# Reading a Mixed Surface: A Nanobody on an ArsR/SmtB Repressor

A patch that is greasy in one spot and charged in the next sets a binder two tasks at once. It has to bury flat, oily side chains against the target's hydrophobic residues, and it has to answer lysines and acids that sit within a few residues of them. This site has both features, spread over helices, a strand and flexible loops.

The target is a metalloregulator ArsR/SmtB family transcription factor from Thermodesulfobacteriaceae; proteins of this family typically release DNA when they bind metal ions. The binder is a nanobody. Structures and outcomes alike are computed, each outcome coming from a comparison of modelled interfaces, and nothing here has been measured.

Target sequence: MDLIRLTKVLKALSDPTRLEIVALLSFRPHCVCELVNIIGFSQPTISRHLQVLTDAGITSFEKSKFFIIYKLSPKDEFTHKILDTLLEELKKQGLYDEIISKTTPNSQFLFQSLKTNTLKEGGSA
Starting nanobody: DVQLQESGGGLVQAGGSLRLSCAASGSISSFLTMGWWRQAPGKEREFVARIFSGGSTYLADSVKGRFTISIDSAENTLALQMNRLKPEDTAVYYCFAIGSDFYWGQGTQVTVSS

In silico complex, binder last:
Amino acid sequence: MDLIRLTKVLKALSDPTRLEIVALLSFRPHCVCELVNIIGFSQPTISRHLQVLTDAGITSFEKSKFFIIYKLSPKDEFTHKILDTLLEELKKQGLYDEIISKTTPNSQFLFQSLKTNTLKEGGSA
Amino acid sequence: DVQLQESGGGLVQAGGSLRLSCAASGSISSFLTMGWWRQAPGKEREFVARIFSGGSTYLADSVKGRFTISIDSAENTLALQMNRLKPEDTAVYYCFAIGSDFYWGQGTQVTVSS
């Protein structure tokens, strides 16, 4: 882990919209369309935020027919620890519950189209 | 390769209780979060409960006050205590974990009869 890599992770998390995306993805995977509707920015804007998170090794995505589905996928132990600390703080401050109230508990697009029973490391639809 | 294995499912009468367990092939402390989803026949999977590595929990409104999620560090298992079960709780219950990826177990059947 070098300073450039560490800085990239921290910069990716230093944005209110990307923190909201991280919280939503920690609840369940979401398609880009769901994130647009929940957060209220344009699709190009949401996609740009997701690209920053993916480039930093915080998220990954899979294509499923007509949807691009994003999920949390911390690339290394540092990223995992930072996300863990961040999510716990969001929960303590009541921010996690507020953000999660904007989405639904169902995830029809992911579990129907990507995987039926098992998701393994490195798997793809 | 993370493997998750659910156990504790079965048949129970309405108002009864069940305790589900999820064993992990790796250390549970290495996951960002773990939890449970369920899928009833002919329905989509839905969120049930999750626990963060620091111990904070989040439960779906439909199970709040009835279900409790916990981690047993000594046994390296995630547990879901389900009380006051309703027929509507009938589903396959899947353990999930987020670590380097999003992982699922094979599921365990819970059937609640009236």

Residues are numbered sequentially along each chain as shown, not by an antibody scheme.

## The starting interface

In the starting model, the binder's CDR1 residue Leu32 packs on target residues His80, Leu83, Asp84 and Leu87. CDR2 runs along Glu88, Lys91 and Tyr96. In CDR3, Asp101 forms a salt bridge with the target's Lys71, while Phe102 packs on Pro29. Framework residues Trp37, Arg45, Phe47 and Trp104 cover Phe27 and Phe111. This design is the first template.

## CDR2 and CDR1 over the helices

Q: What does glutamine in place of Thr57, in CDR2, do?

A: Predicted affinity stays about level, and the template is unchanged. Thr57 makes a backbone hydrogen bond to the target's Lys91; Gln57 only comes near that lysine. Phe52 also loses its packing on Glu88 and Lys91. The contacts don't explain why these losses cost so little.

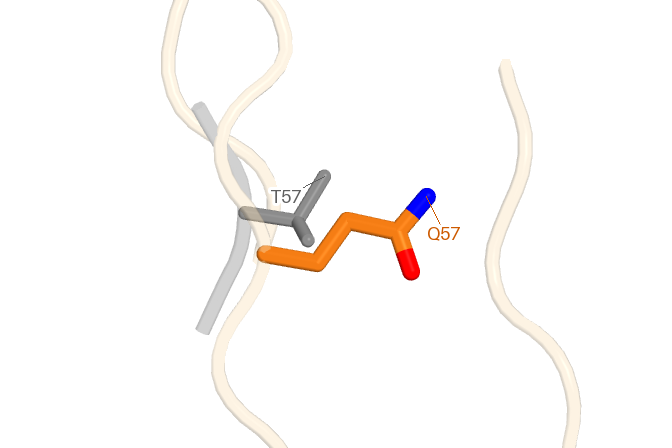
Glutamine in place of Thr57, old side chain gray and new one orange, with no target residue (blue) close enough to be drawn. Throughout, dashed lines are the polar contacts of just the one model drawn; only those that persist from model to model count as bonds in the text.

Q: How does the complex respond to glycine in place of Leu32, in CDR1?

A: The substitution is predicted to destabilize the complex, so the template stays. Leu32 packs on His80, Leu83, Asp84 and Leu87 and makes a backbone hydrogen bond to His80. The mutant yields no placement clear enough to read. A likely reason is that glycine has no side chain to fill the space.

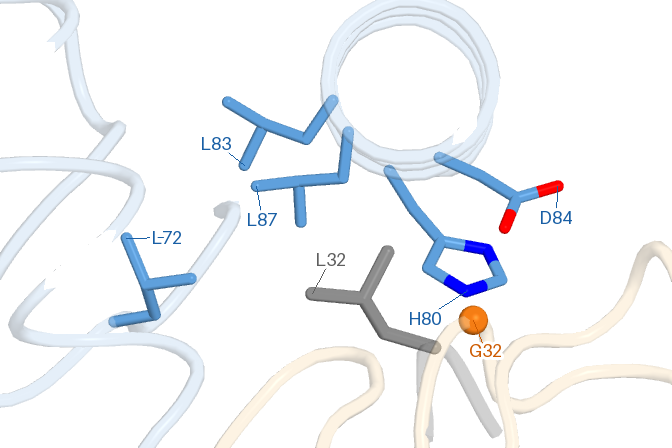
Glycine in place of Leu32, near target residues His80, Leu83, Asp84 and Leu87.

Q: What if tyrosine replaces Phe31 in CDR1, alanine replaces Arg50 in CDR2 and glutamate replaces Gly99 in CDR3, all together?

A: The triple mutant comes out behind in the prediction and is dropped. Arg50 has the most to lose: its side chain hydrogen-bonds to the backbone of the target's Ser26 and to Tyr96. Phe31 and Gly99 make only marginal contact. With three changes and no reliable model of the mutant, the blame can't be assigned.

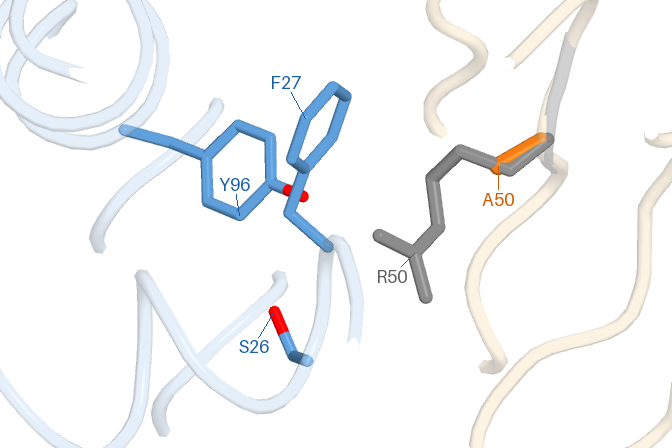
Alanine in place of Arg50, laid onto the earlier design's pose, near target residues Ser26, Phe27 and Tyr96.

## The loops from Ser73 to Lys91

Q: What does leucine in place of Ser100, in CDR3, do?

A: Predicted affinity falls, and the template keeps its serine. Ser100 offers a backbone hydrogen bond to the target's Ser73. Leucine has a backbone too, so the old contact alone doesn't explain the drop, and the mutant's own contacts can't be read with confidence.

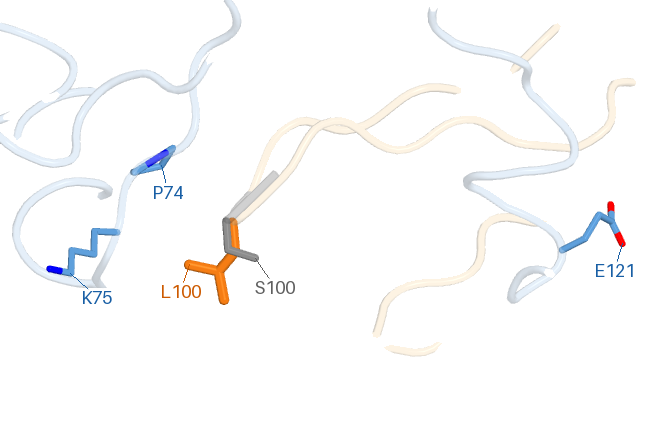
Leucine in place of Ser100, near target residues Pro74, Lys75 and Glu121.

Q: And glutamate in place of Leu32?

A: This mutant is also predicted to be weaker than the template, which remains as it was. The residue it removes is the one packed among His80, Leu83, Asp84 and Leu87. Glutamate probably suits that spot poorly because it puts a negative charge beside Asp84 and two leucines, though its modelled position is uncertain.

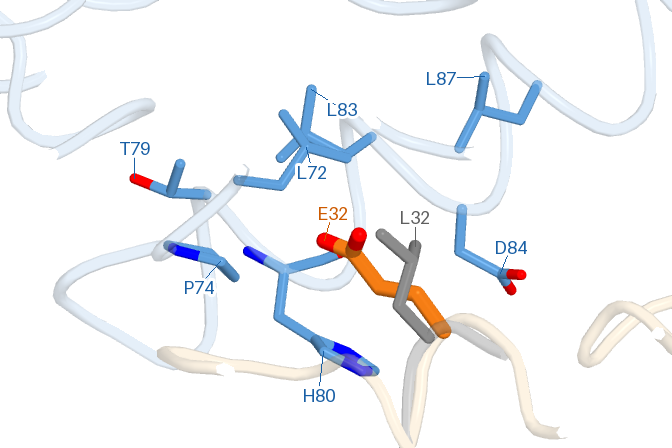
Glutamate in place of Leu32, laid onto the earlier design's pose, near target residues His80, Leu83, Asp84 and Leu87.

Q: What follows from asparagine in place of Gly55, tyrosine in place of Ser56 and glutamine in place of Asp101?

A: The combination is predicted to destabilize the complex, and none of it is kept. In the template, Gly55 makes a backbone hydrogen bond to the target's Glu88, Ser56 hydrogen-bonds to Glu88 and packs on Lys91, and Asp101 pairs with Lys71. Neutral glutamine can't form that salt bridge, but the trial doesn't separate its effect from the other two.

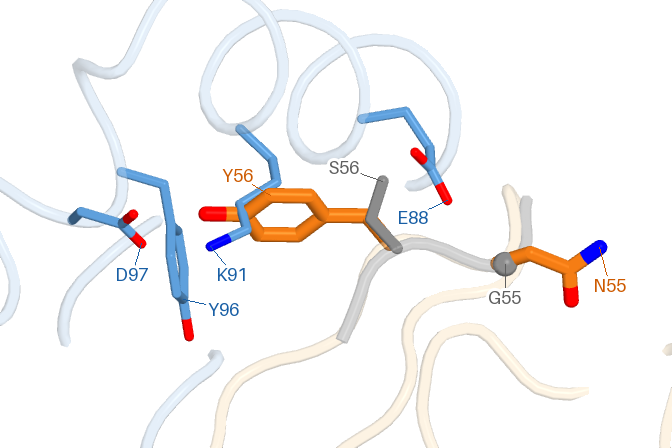
Tyrosine in place of Ser56 and asparagine in place of Gly55, laid onto the earlier design's pose, near target residues Glu88, Lys91, Tyr96 and Asp97.

## The CDR3 tip

Q: What does the pair phenylalanine in place of Ser100 and tyrosine in place of Phe102 do?

A: Predicted affinity rises, and both substitutions enter the template. Phe100 keeps the backbone hydrogen bond to Ser73 and adds packing on Pro74 and Asp76. Tyr102 hydrogen-bonds to the backbone of Leu25 and packs on Arg28, Pro29, Lys71 and Leu72, where Phe102 reached only Pro29. The larger contact area probably helps, but the two shares can't be split.

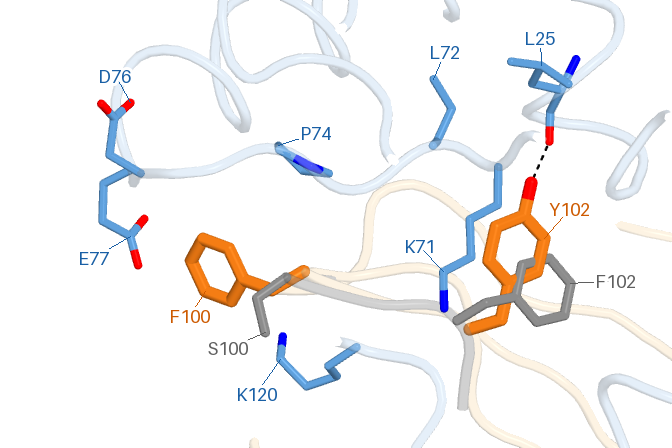
Tyrosine in place of Phe102 and phenylalanine in place of Ser100, near target residues Leu25, Lys71, Leu72, Pro74 and Asp76.

Q: How does the new template take aspartate in place of Thr57 together with valine in place of Phe100?

A: It fares far worse in the prediction, and the template stands. Thr57 gives up a backbone hydrogen bond to Lys91, and Phe100 its packing on Pro74 and Asp76, with no dependable new contacts to set against them. Valine is smaller than phenylalanine and has no ring, which may matter, but aspartate could equally be at fault.

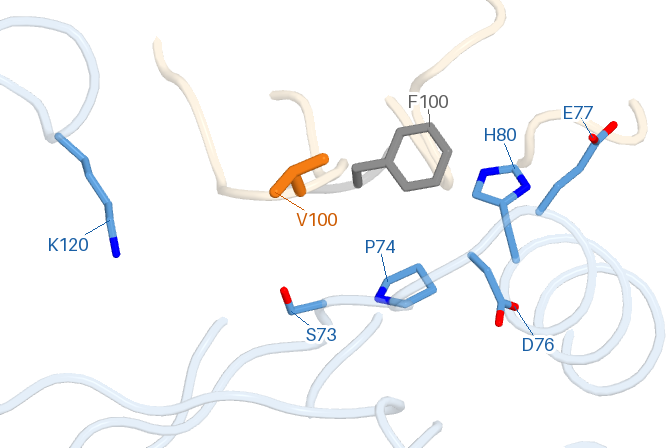
Valine in place of Phe100, near target residues Ser73, Pro74, Asp76, Glu77 and His80.

Q: What does threonine in place of Asp101 do?

A: The mutant comes out behind, so aspartate stays. Asp101 forms a salt bridge with the target's Lys71, and Thr101 replaces it with a plain hydrogen bond to the same lysine. The probable reason is charge: threonine is neutral and can't balance a lysine.

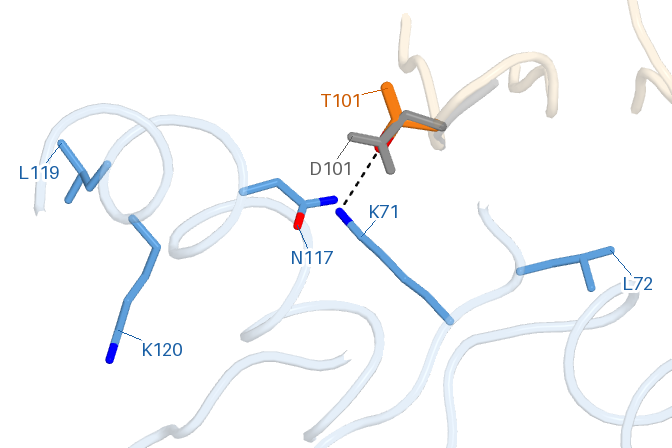
Threonine in place of Asp101, near target residues Lys71 and Leu72.

## Around Tyr96

Q: What does leucine in place of Arg50 do?

A: The substitution is predicted to stabilize the complex, and Leu50 joins the template. The contacts don't account for this. Arg50 gives up hydrogen bonds to the backbone of Ser26 and to Tyr96, while Leu50 only skims Phe27 and Tyr96. Elsewhere, Arg45 gains packing on Phe111 but loses it on Leu110.

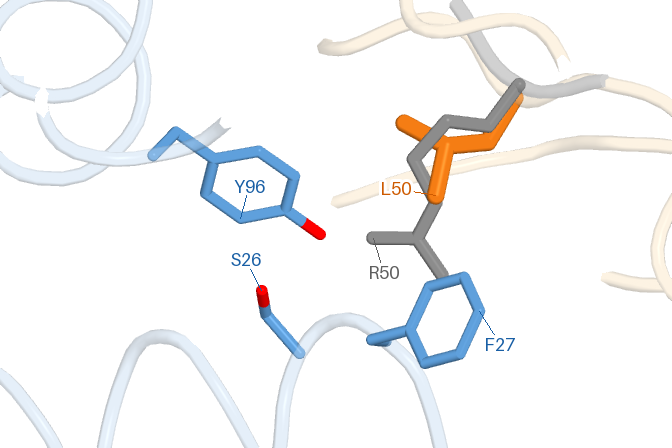
Leucine in place of Arg50, near target residues Ser26, Phe27 and Tyr96.

Q: And lysine in place of Tyr58, also in CDR2?

A: Predicted affinity falls, and tyrosine is retained. Tyr58 packs on Phe27, Lys91, Tyr96, Asp97 and Ile100. Lys58 gains a salt bridge with Asp97 but packs only on Tyr96 and Ile100. The new charge pair apparently doesn't repay the lost aromatic surface.

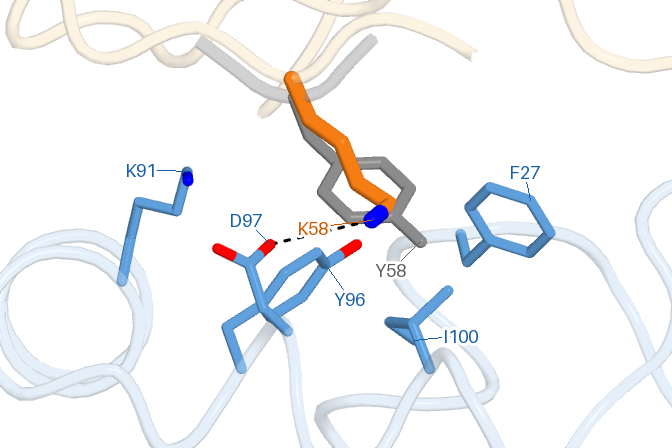
Lysine in place of Tyr58, near target residues Phe27, Lys91, Tyr96, Asp97 and Ile100.

Q: What changes with glutamine in place of Thr33, in CDR1?

A: The mutant comes out ahead in the prediction, and Gln33 is carried forward. Thr33 hardly meets the target's Ser26, whereas Gln33 packs on it and hydrogen-bonds to Tyr96. Glutamine's longer polar side chain plausibly accounts for the added reach.

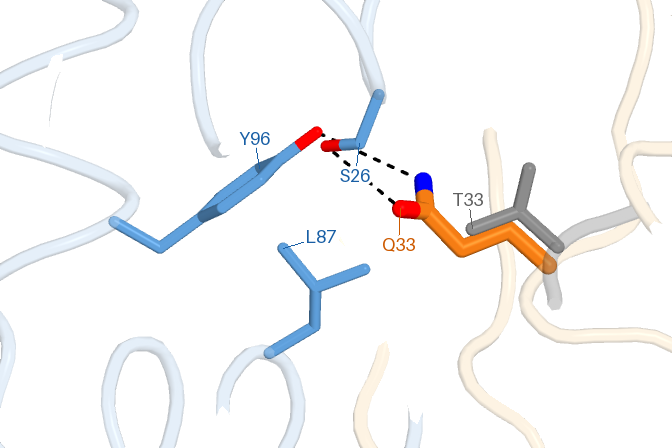
Glutamine in place of Thr33, near target residues Ser26 and Tyr96.

## Across the three CDRs

Q: What if valine replaces Gln33, tryptophan replaces Phe52 and tryptophan replaces Gly99?

A: Predicted affinity drops sharply, and the template is untouched. Gln33 has its contacts with Ser26 and Tyr96 to lose, and Phe52 its packing on Leu87, Glu88, Lys91 and Tyr96. Valine can't hydrogen-bond through its side chain, but the large loss belongs to all three substitutions jointly.

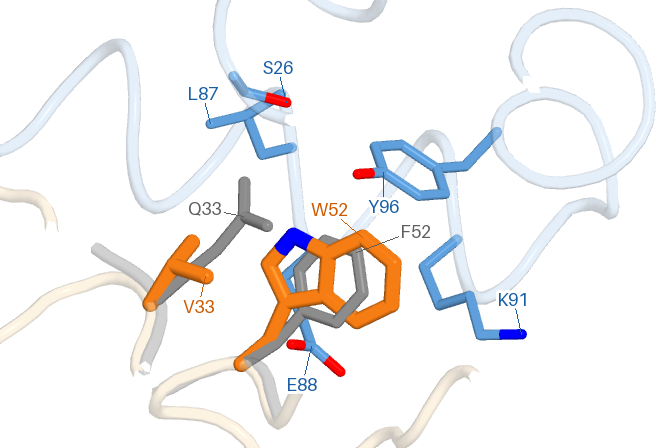
Tryptophan in place of Phe52 and valine in place of Gln33, laid onto the earlier design's pose, near target residues Ser26, Leu87, Glu88, Lys91 and Tyr96.

Q: What do leucine in place of Phe100, valine in place of Tyr102 and phenylalanine in place of Tyr103 do to CDR3?

A: Together they are predicted to destabilize the complex severely, and all are discarded. Phe100 packs on Pro74, Asp76, Glu77 and His80; Tyr102 packs on Arg28, Pro29, Lys71 and Leu72 and hydrogen-bonds to the backbone of Leu25 and Leu72. Tyr103 has no steady target contact. Losing two aromatic rings at the interface is a plausible cause, though not an isolated one.

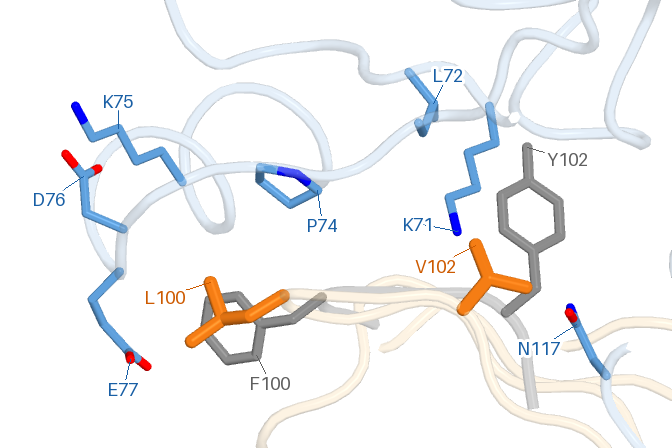
Valine in place of Tyr102 and leucine in place of Phe100, near target residues Lys71, Leu72, Pro74, Asp76 and Glu77.

Q: How does the template respond to arginine in place of Leu50, serine in place of Gly99 and tryptophan in place of Tyr102?

A: Predicted affinity rises, and all three are adopted. Arg50 hydrogen-bonds to the backbone of Ser26 and Phe27 and to Tyr96. Ser99 hydrogen-bonds to His80. Trp102 gives up Tyr102's hydrogen bonds but packs on Ser26, Phe27, Arg28, Pro29, Lys71 and Phe111. The whole pose shifts as well, so the gain can't be pinned on any one of them.

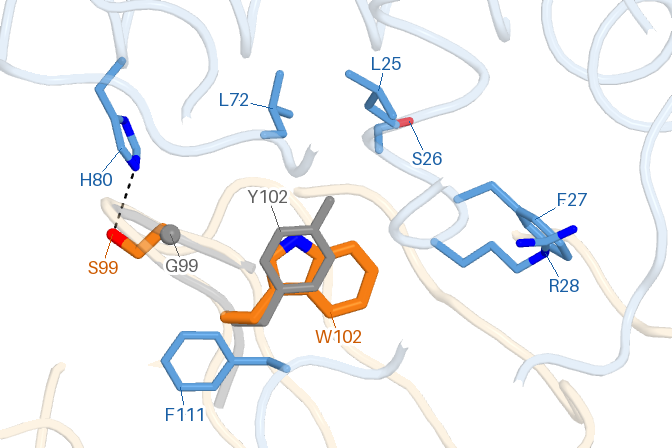
Tryptophan in place of Tyr102 and serine in place of Gly99, near target residues Ser26, Phe27, Arg28, His80 and Phe111.

Q: Does asparagine in place of Ser30, in CDR1, alter anything?

A: Hardly: the prediction puts the two level, and serine stays. Both residues make the same backbone hydrogen bond to His80. That probably explains the tie, since the side chain adds no contact of its own.

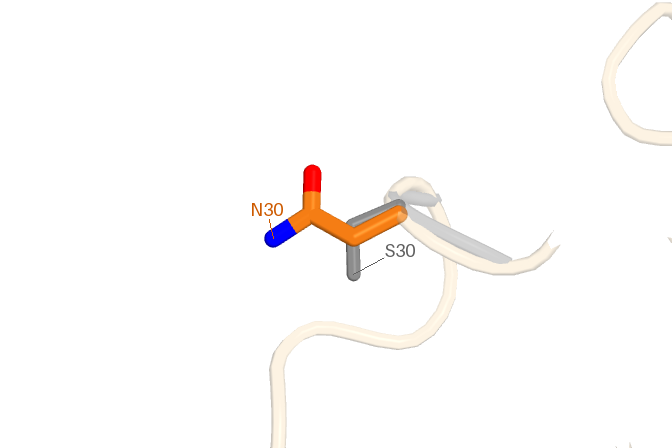
Asparagine in place of Ser30, with no target residue close enough to be drawn.

## The final design

The best design overall is the template that carries Gln33, Ser99, Phe100 and Trp102, with arginine again at position 50. Its predicted affinity is far above that of the start, and its modelled interface is confident.

Final nanobody: DVQLQESGGGLVQAGGSLRLSCAASGSISSFLQMGWWRQAPGKEREFVARIFSGGSTYLADSVKGRFTISIDSAENTLALQMNRLKPEDTAVYYCFAISFDWYWGQGTQVTVSS

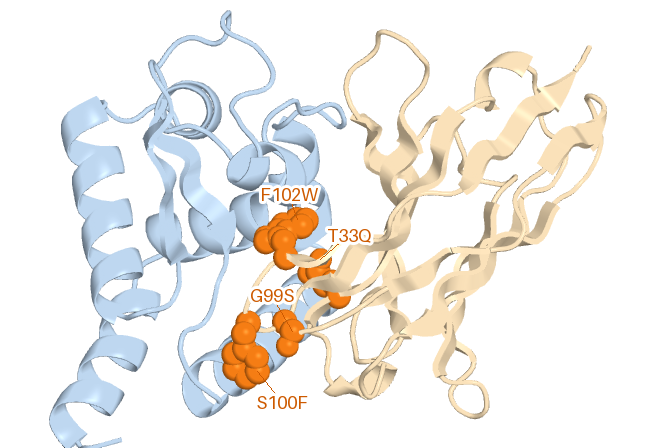
The whole final complex, target pale blue and binder pale orange, with the side chains that differ from the start as orange spheres.

## What this target wants from a binder

The predictions favor a greasy side chain at position 32, against His80 and Leu83; glycine and glutamate both fall behind there. Position 58 favors an aromatic ring over lysine, and position 101 favors a negative charge facing Lys71.

At the CDR3 tip, large aromatics at 100 and 102 appear in every improved version of that loop, spanning Pro74 to His80 and Phe27 to Phe111. Their separate shares are unknown. Leucine alone at 100 does worse than serine, so grease without a ring is a poor bet there.

Position 33 favors a long polar side chain that can reach Tyr96, although that contact is no longer evident in the final pose. Position 50 stays open: leucine beats arginine in one setting, and arginine returns within a winning trio in another. Positions 30 and 57 tolerate a neutral polar swap.

What to avoid, as far as the predictions go, is an acid among the leucines near Asp84, a neutral residue opposite Lys71, and trading broad aromatic contact for a single charge pair.